The starting design is a nanobody that sits against an ArsR-type helix-turn-helix domain protein from an unclassified Parcubacteria group organism, gripping it mainly through CDR2 and CDR3. Nothing here is measured in the lab: both the structures and the effects of edits are computed predictions.

Target: MKYSEVERKYKALANRRRLEIINFLAKESKSTVGVIAEKMKLSFNATSRHLQVLKTSGFVESEQVGLEQYYFIADKNDIFIKHILSIL

Starting design: QVQLQESGGGLVQPGGSLRLSCAASGLVSSIYAMGWFRQAPGKEREFVAMIPWRYSVADYADSVKGRFTISRDNGKNTVYLQMDSLKPEDTAVYYCAAQSRYTPNTEDEKKYSSWGQGTQVTVSS

A model of the two together, with the target as the first chain:
């Protein structure tokens, strides 16, 4: 793993809201942007931006089902994910 | 197909209020979210607000936060825009629009598949 990739992953996790989203998805397995936004008490667009940062860094993936976009943890065995969830 | 019909526009004094309505008809089951855009003379159309059809969270343009409130009545297939503390710079044609699926760029007008014909809001100066 390159230094720049490791930096990007840590920067994605250095945000309270993104950590809360990761913890929520670990418990719920998957969820929609709307449900996440309601749970986080964030605007719809702000939630979408956080999810895009997490997706770009490889922590979450998405799947369209009907009109909804579901998000979920990309790899539950990811070393960054396991570490974060161990201390939350 | 979704058809959108705006109403509630008009002439109002600065500091006044208006409530816009947008009634949806046709294939309303295909609506993911509804929103409002506006276009002032000589300007590009700009995002105002949006609300997903099944969630309570909404988005607002910074210029209208705290003054405008978007809401919906799913029983009437209608979205409302309550506009308070109106200013002359709010003068524009207001367009209702609908999204047929989630998109991460909620302010991007290209992501709205259905549009109303617009309703004029004029705030006298």
């Amino acid at each position: 793993m390159k230094y720049s990739e490791v930096e990007r992953k840590y920067k994605a996790l250095a945000n309270r809201r993104r950590l809360e989203i990761i913890n929520f998805l670990a418990k719920e397995s998957k969820s929609t942007v709307g449900v996440i936004a309601e749970k986080m008490k964030l605007s719809f667009n702000a939630t979408s931006r956080h999810l895009q940062v997490l997706k770009t860094s490889g922590f979450v993936e998405s799947e369209q089902v009907g009109l909804e976009q579901y998000y979920f943890i990309a790899d539950k065995n990811d070393i960054f994910i396991k570490h974060i969830l161990s201390i939350l | 197909q979704v058809q959108l019909q705006e109403s509630g526009g008009g002439l109002v004094q600065p500091g006044g209020s208006l409530r816009l309505s947008c009634a949806a008809s046709g294939l309303v089951s295909s609506i993911y979210a509804m929103g409002w855009f506006r276009q002032a003379p000589g300007k590009e159309r700009e995002f105002v607000a949006m609300i997903p059809w099944r969630y309570s969270v909404a988005d607002y343009a910074d210029s209208v936060k705290g003054r405008f409130t978007i809401s919906r009545d799913n029983g009437k297939n209608t979205v409302y825009l309550q506009m308070d503390s109106l200013k002359p710079e709010d003068t524009a044609v207001y367009y209702c629009a609908a999204q047929s699926r989630y998109t991460p760029n909620t302010e991007d007008e290209k992501k709205y598949s259905s549009w109303g014909q617009g309703t004029q809001v004029t705030v006298s100066s």

Numbering runs sequentially along each chain, with no antibody scheme. The binder's Tyr32, Met50, Pro52, Val57, Asp59, Tyr102 and Thr106 surround the target's Phe44, at the start of a helix. Binder Tyr55 lies along another helix, at target Gly34, Val35 and Glu38, while binder Arg54 forms a salt bridge with target Glu68. Each design is compared with the parent sequence, meaning the best one so far. Edited positions always belong to the binder.

From what the model says, Ala33Met/Gln99Asp likely diminishes binding. Neither position, in CDR1 and CDR3 respectively, keeps steady contact with the target before or after. Two hydrogen bonds disappear elsewhere, from binder Arg101 to target Gln64 and between the backbones of binder Tyr102 and target Leu67. The added bulk or charge may disturb CDR3 indirectly. Both edits are dropped.

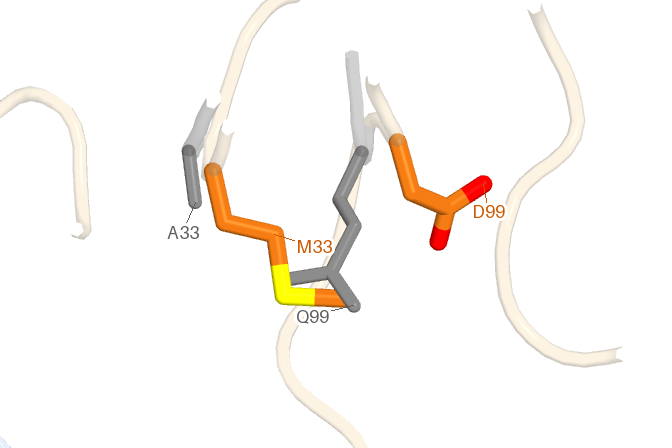
Ala33Met/Gln99Asp, with old side chains in gray and new ones in orange; target residues, blue in the close-ups, are too distant to appear here. In every panel, a dashed line is a polar contact in that particular model; only those that persist from model to model count as bonds in the text.

The Met34Val/Pro104Met mutant is predicted to bind more avidly than the parent sequence, and replaces it. Position 34 in CDR1 has no lasting target contact with either residue. In CDR3, Met104 rests against target Gln52 as the proline does. A longer, flexible side chain may fit that helix surface better, but the contacts do not show which edit helps.

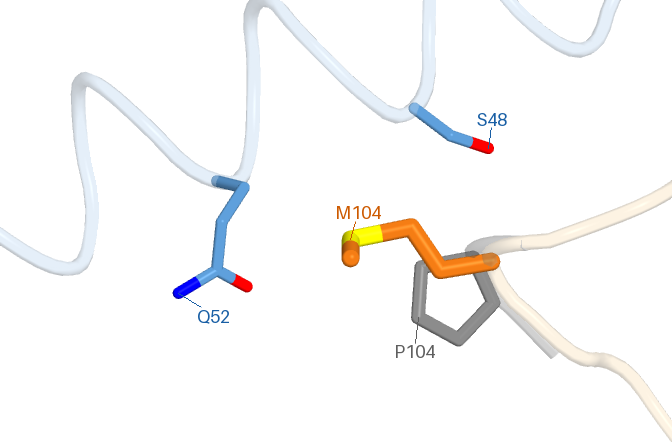
Pro104Met with target Ser48 and Gln52.

If Ala58Ser/Asp59Arg is made in CDR2, binding is expected to be far worse, and the model cannot place the binder reliably. In the parent sequence, Ala58 only grazes target Ser43 and Phe44, whereas Asp59 hydrogen-bonds to the backbone of target Phe44 and Asn45. A carboxylate suits the exposed backbone NH groups at the start of a helix and arginine does not, which makes Asp59Arg the likelier cause. The pair is discarded.

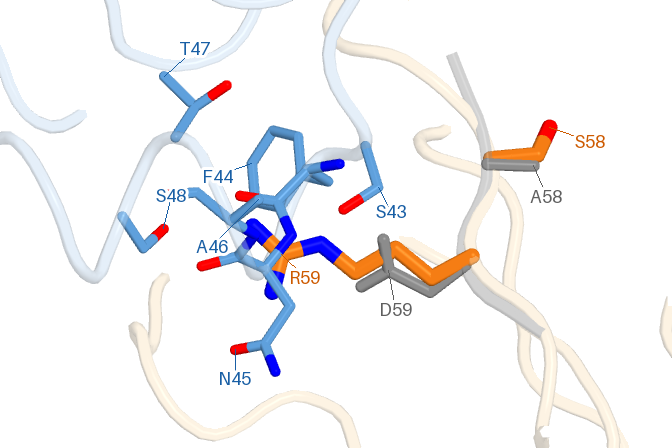
Asp59Arg/Ala58Ser laid onto the earlier design's pose, near target Ser43, Phe44 and Asn45.

With Arg54Tyr/Thr106Leu, predicted binding is greatly diminished, and the parent sequence stays. Arg54 in CDR2 by now only brushes target Glu38 and Leu67, and the tyrosine finds no steady partner. Leu106 in CDR3 meets target Phe44 just as threonine does. These contacts do not explain so large a drop, though a lost positive charge near the target's glutamates or crowding by leucine could contribute.

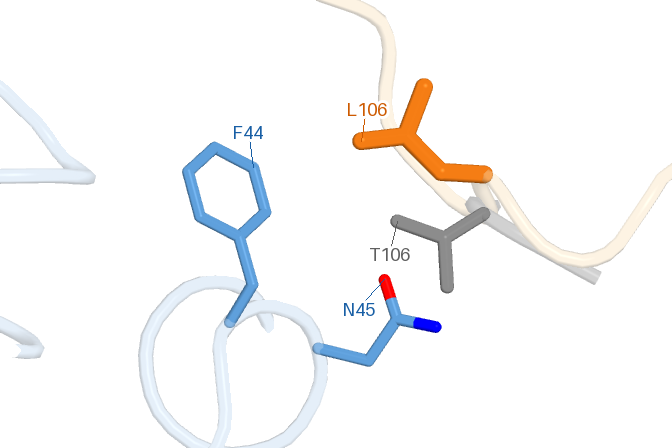
Thr106Leu with target Phe44 and Asn45.

Val57Ile/Ser100Tyr likely has little effect on binding, according to the model, and is not kept. In CDR2, Ile57 retains valine's contacts with target Ala37 and Glu38 but trades Phe44 for Ser43, which binder Asp59 now also lies against. Position 100 in CDR3 merely skims target Leu67 with either side chain. There appears to be room for the extra bulk, but no reward for it.

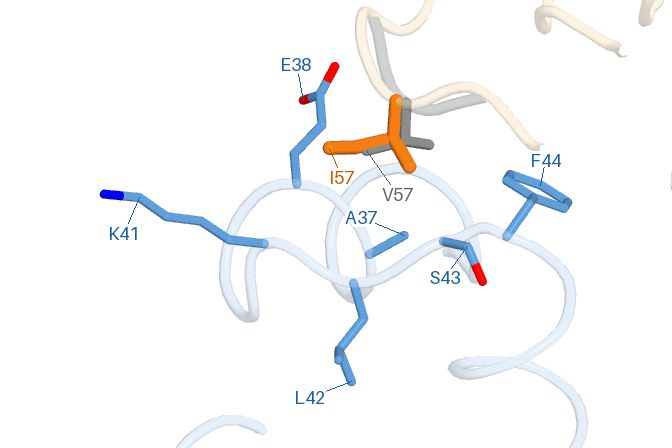
Val57Ile with target Ala37, Glu38, Ser43 and Phe44.

The Tyr55Phe/Tyr102Asn mutant should bind far less avidly than the parent sequence; it yields no dependable modelled complex and is set aside. Tyr55 in the parent hydrogen-bonds to target Thr32 and Glu68 while its ring covers Gly34, Val35 and Glu38. Tyr102 lies against target Val33, Phe44 and Gln69, hydrogen-bonds to Ser48 and pairs its backbone with Leu67. One edit removes a hydroxyl and the other a whole ring, and either loss could matter.

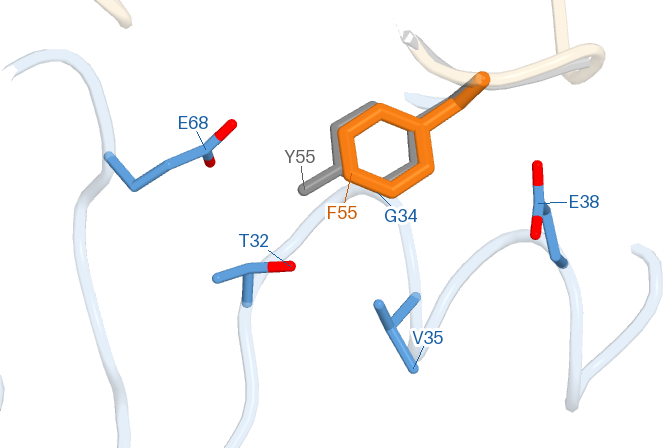
Tyr55Phe with target Thr32, Gly34, Val35, Glu38 and Glu68.

If Tyr32Phe/Tyr55His is made, the binder is predicted to bind worse, so neither edit carries forward. Phe32 in CDR1 keeps the tyrosine's contacts with target Phe44 and Leu67 and adds Glu68. His55 still touches target Gly34 and hydrogen-bonds to Glu68, but loses the bond to Thr32 and the contacts with Val35 and Glu38. The smaller ring probably cannot span this patch as tyrosine does.

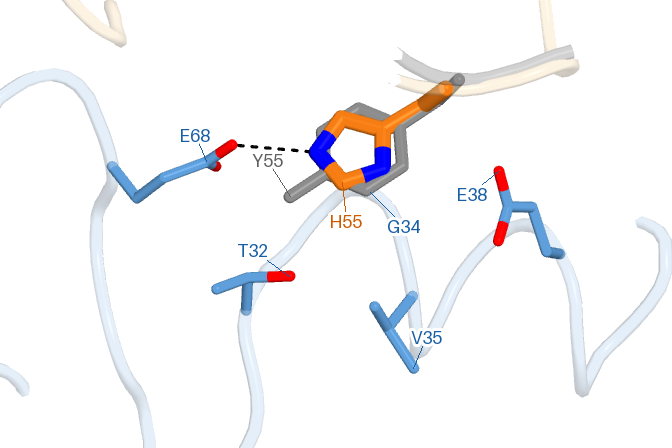
Tyr55His with target Thr32, Gly34, Val35, Glu38 and Glu68.

With Ser30Tyr/Ala58Tyr, predicted binding is about the same, and the parent sequence stands. Position 30 in CDR1 stays at the fringe of target Leu67. Tyr58 gains a backbone-to-backbone hydrogen bond with target Phe44, while binder Ser56 loses a hydrogen bond to target Glu38. The gain and loss may cancel, and neither new ring finds a surface to settle on.

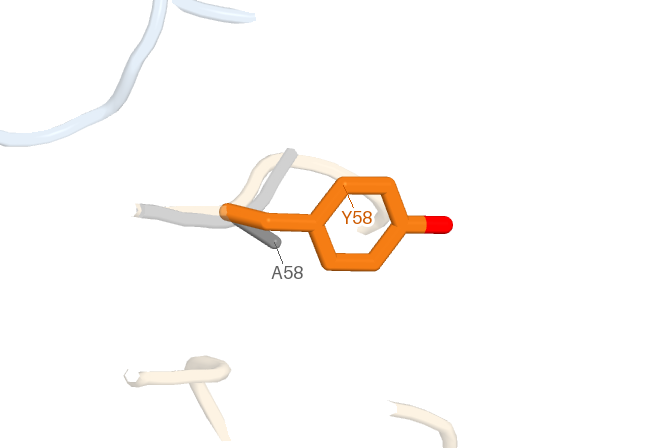
Ala58Tyr, with no target residue close enough to be drawn.

The model suggests that Arg101Met/Tyr102Phe, in CDR3, weakens binding, and it is not adopted. Arg101 lies against target Gln64 and Leu67, which methionine hardly reaches. Phe102 preserves the ring contacts with target Val33, Phe44 and Gln69 and the backbone bond to Leu67, but has no hydroxyl for Ser48. The ring seems enough to hold the pose, with the cost coming from the missing hydroxyl, the missing arginine or both.

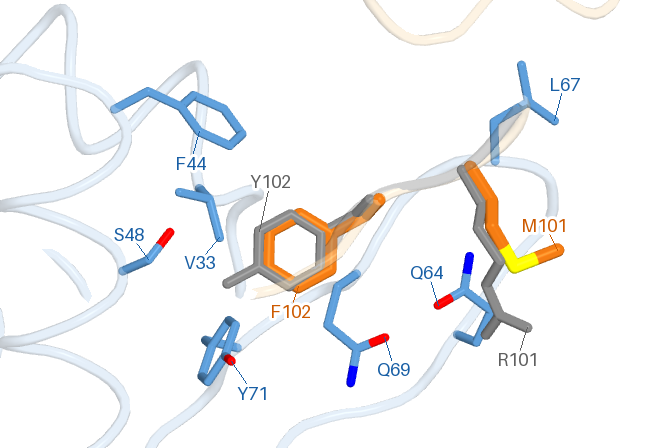
Tyr102Phe/Arg101Met with target Val33, Phe44, Ser48, Gln64, Leu67 and Gln69.

The Arg54His/Tyr55His mutant is expected to bind much less avidly than the parent sequence, which is retained. No trustworthy placement emerges to show what becomes of Tyr55's bonds to target Thr32 and Glu68. His55 still allows a modelled complex when paired with Phe32, so losing Arg54 may add to the damage, despite its faint contacts with target Glu38 and Leu67.

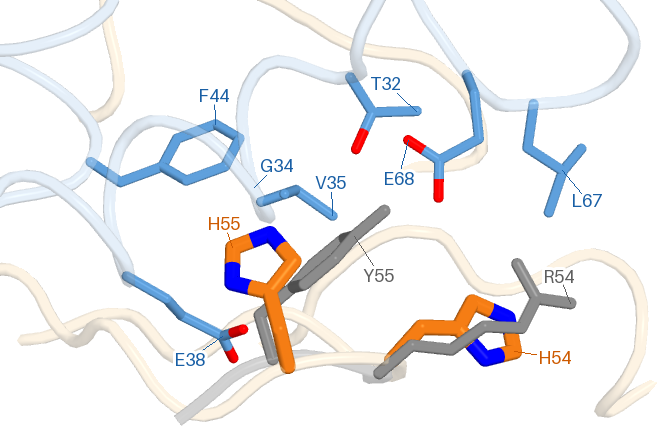
Tyr55His/Arg54His laid onto the earlier design's pose, near target Thr32, Glu38, Leu67 and Glu68.

If Pro52Leu/Ser56Arg is made in CDR2, the binder is predicted to bind better, and this design becomes the parent sequence. Leu52 takes over proline's contact with target Phe44 and may cover the ring more fully. Arg56 keeps the backbone hydrogen bond to target Glu38 but gives up the serine's side-chain bond. Its positive charge could suit that acidic neighbour, although no salt bridge appears and neither edit is tested alone.

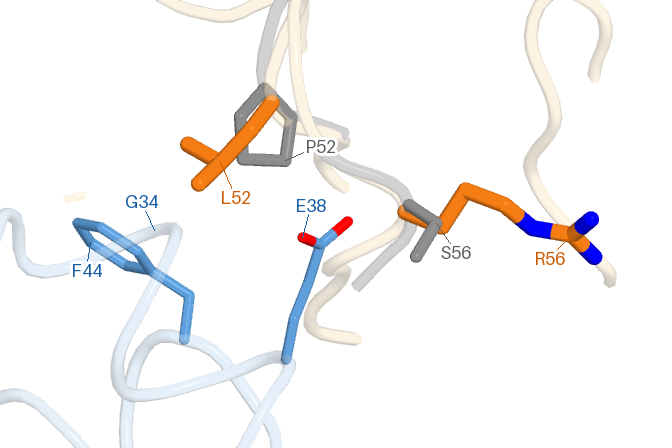
Pro52Leu/Ser56Arg with target Gly34, Glu38 and Phe44.

With Tyr55Leu/Val57Ile, modelled binding falls sharply and the binder's position becomes uncertain, so both edits are left behind. Val57 in the parent sits against target Ala37, Glu38 and Phe44, and isoleucine is tolerated there in an earlier design. That points to Leu55, which offers neither a flat ring to lie over target Gly34 nor a hydroxyl for Thr32 and Glu68.

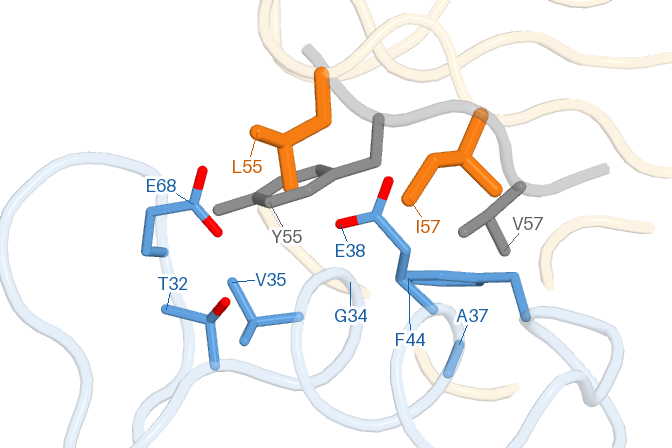
Tyr55Leu/Val57Ile with target Thr32, Gly34, Ala37, Glu38, Phe44 and Glu68.

Going by the model, Tyr32Leu/Tyr102Arg likely diminishes binding severely, leaving no credible arrangement of the complex. In the parent sequence, which stays, Tyr32 touches target Phe44, Leu67 and Glu68, and Tyr102 borders Phe44 and Val33. The edits take two aromatic rings away from this hydrophobic patch and introduce a charge. Phenylalanine at either position preserves a pose, which suggests that at least one of the rings is needed.

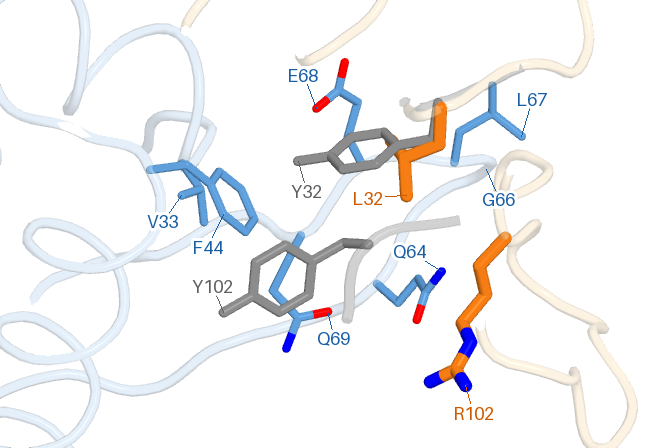
Tyr102Arg/Tyr32Leu laid onto the earlier design's pose, near target Val33, Phe44, Leu67 and Gln69.

The Gln99Leu/Thr106Val mutant, edited twice in CDR3, is predicted to bind more avidly than the parent sequence and takes its place. Position 99 still has no steady target contact, so any effect there is probably indirect. Val106 meets target Phe44 with threonine's shape but a methyl in place of the hydroxyl, which may suit the ring without the bulk of leucine. Binder Tyr55 loses its close fit against target Glu68, and the contacts alone do not account for the gain.

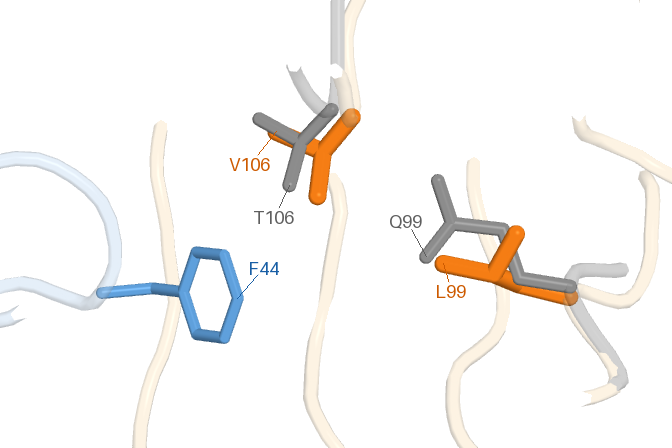
Thr106Val/Gln99Leu with target Phe44.

If Arg56Tyr/Asp59Trp is made, computed binding is far worse, and the pair is rejected. Tyr56 keeps the backbone bond to target Glu38, though the positive charge is gone. Trp59 touches target Ser43 and Asn45 but makes none of the aspartate's hydrogen bonds, to Ser43 or to the backbone of Phe44 and Asn45. A large ring is apparently no substitute for a small acceptor at the end of this helix.

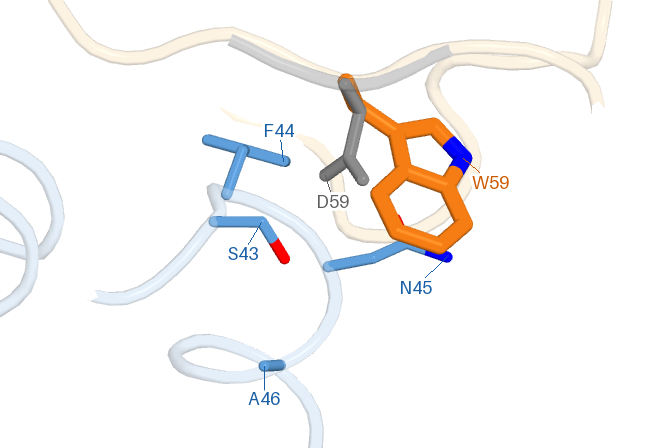
Asp59Trp with target Ser43, Phe44, Asn45 and Ala46.

With Leu52His/Asp59Leu, predicted binding is greatly diminished and the model settles on no reliable complex, so the parent sequence is unchanged. Histidine puts a polar ring where Leu52 touches target Phe44. Leucine resembles Asp59 in shape but cannot accept its hydrogen bonds from target Ser43 and the helix backbone. Either edit could contribute, although the result fits the other replacements of Asp59.

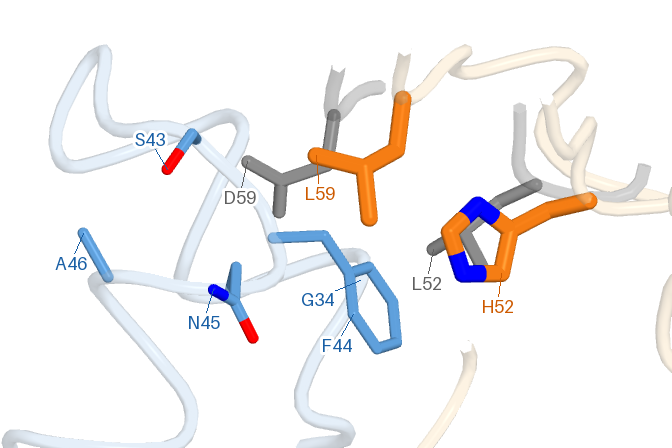
Asp59Leu/Leu52His with target Gly34, Ser43, Phe44 and Asn45.

The best design overall carries Met34Val/Pro52Leu/Ser56Arg/Gln99Leu/Pro104Met/Thr106Val. It is predicted to bind far better than the starting design, with a confidently modelled interface.

Final design: QVQLQESGGGLVQPGGSLRLSCAASGLVSSIYAVGWFRQAPGKEREFVAMILWRYRVADYADSVKGRFTISRDNGKNTVYLQMDSLKPEDTAVYYCAALSRYTMNVEDEKKYSSWGQGTQVTVSS

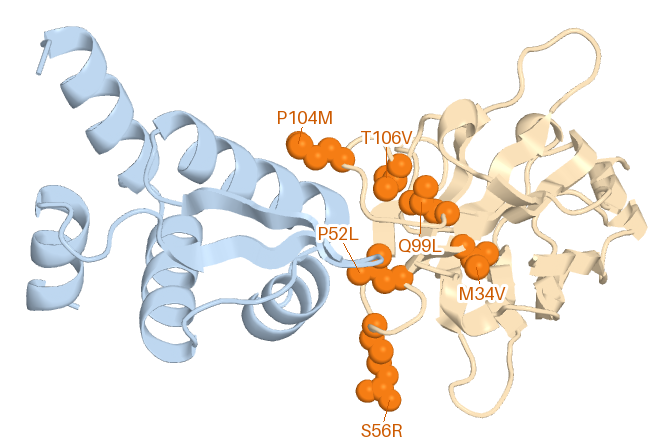
The whole final complex, with the target in pale blue, the binder in pale orange and side chains that differ from the start as orange spheres.

The predictions favor a binder that encloses the target's Phe44 in aromatic and aliphatic side chains, here Tyr32, Met50, Leu52, Val57, Tyr102 and Val106. Met104 extends that surface to target Ser48 and Gln52. Three binder residues supply the main polar anchors: Asp59 caps the target helix at Ser43, Phe44 and Asn45; Tyr55 lays its ring over target Gly34 and bonds to Thr32; and Tyr102 bonds to target Ser48 and the backbone of Leu67. Arginine is the favored residue at binder positions 54 and 56, on the side facing the target's glutamates, and at 101, beside target Gln64, although every edit comes paired and single preferences remain inferences.

The changes to avoid are replacing Asp59 with a basic or hydrophobic residue, replacing Tyr55 even with another ring, and removing the ring from position 102, since every such design is predicted to bind worse. Added bulk at binder positions 30, 57, 58 and 100 appears tolerated but brings no predicted gain.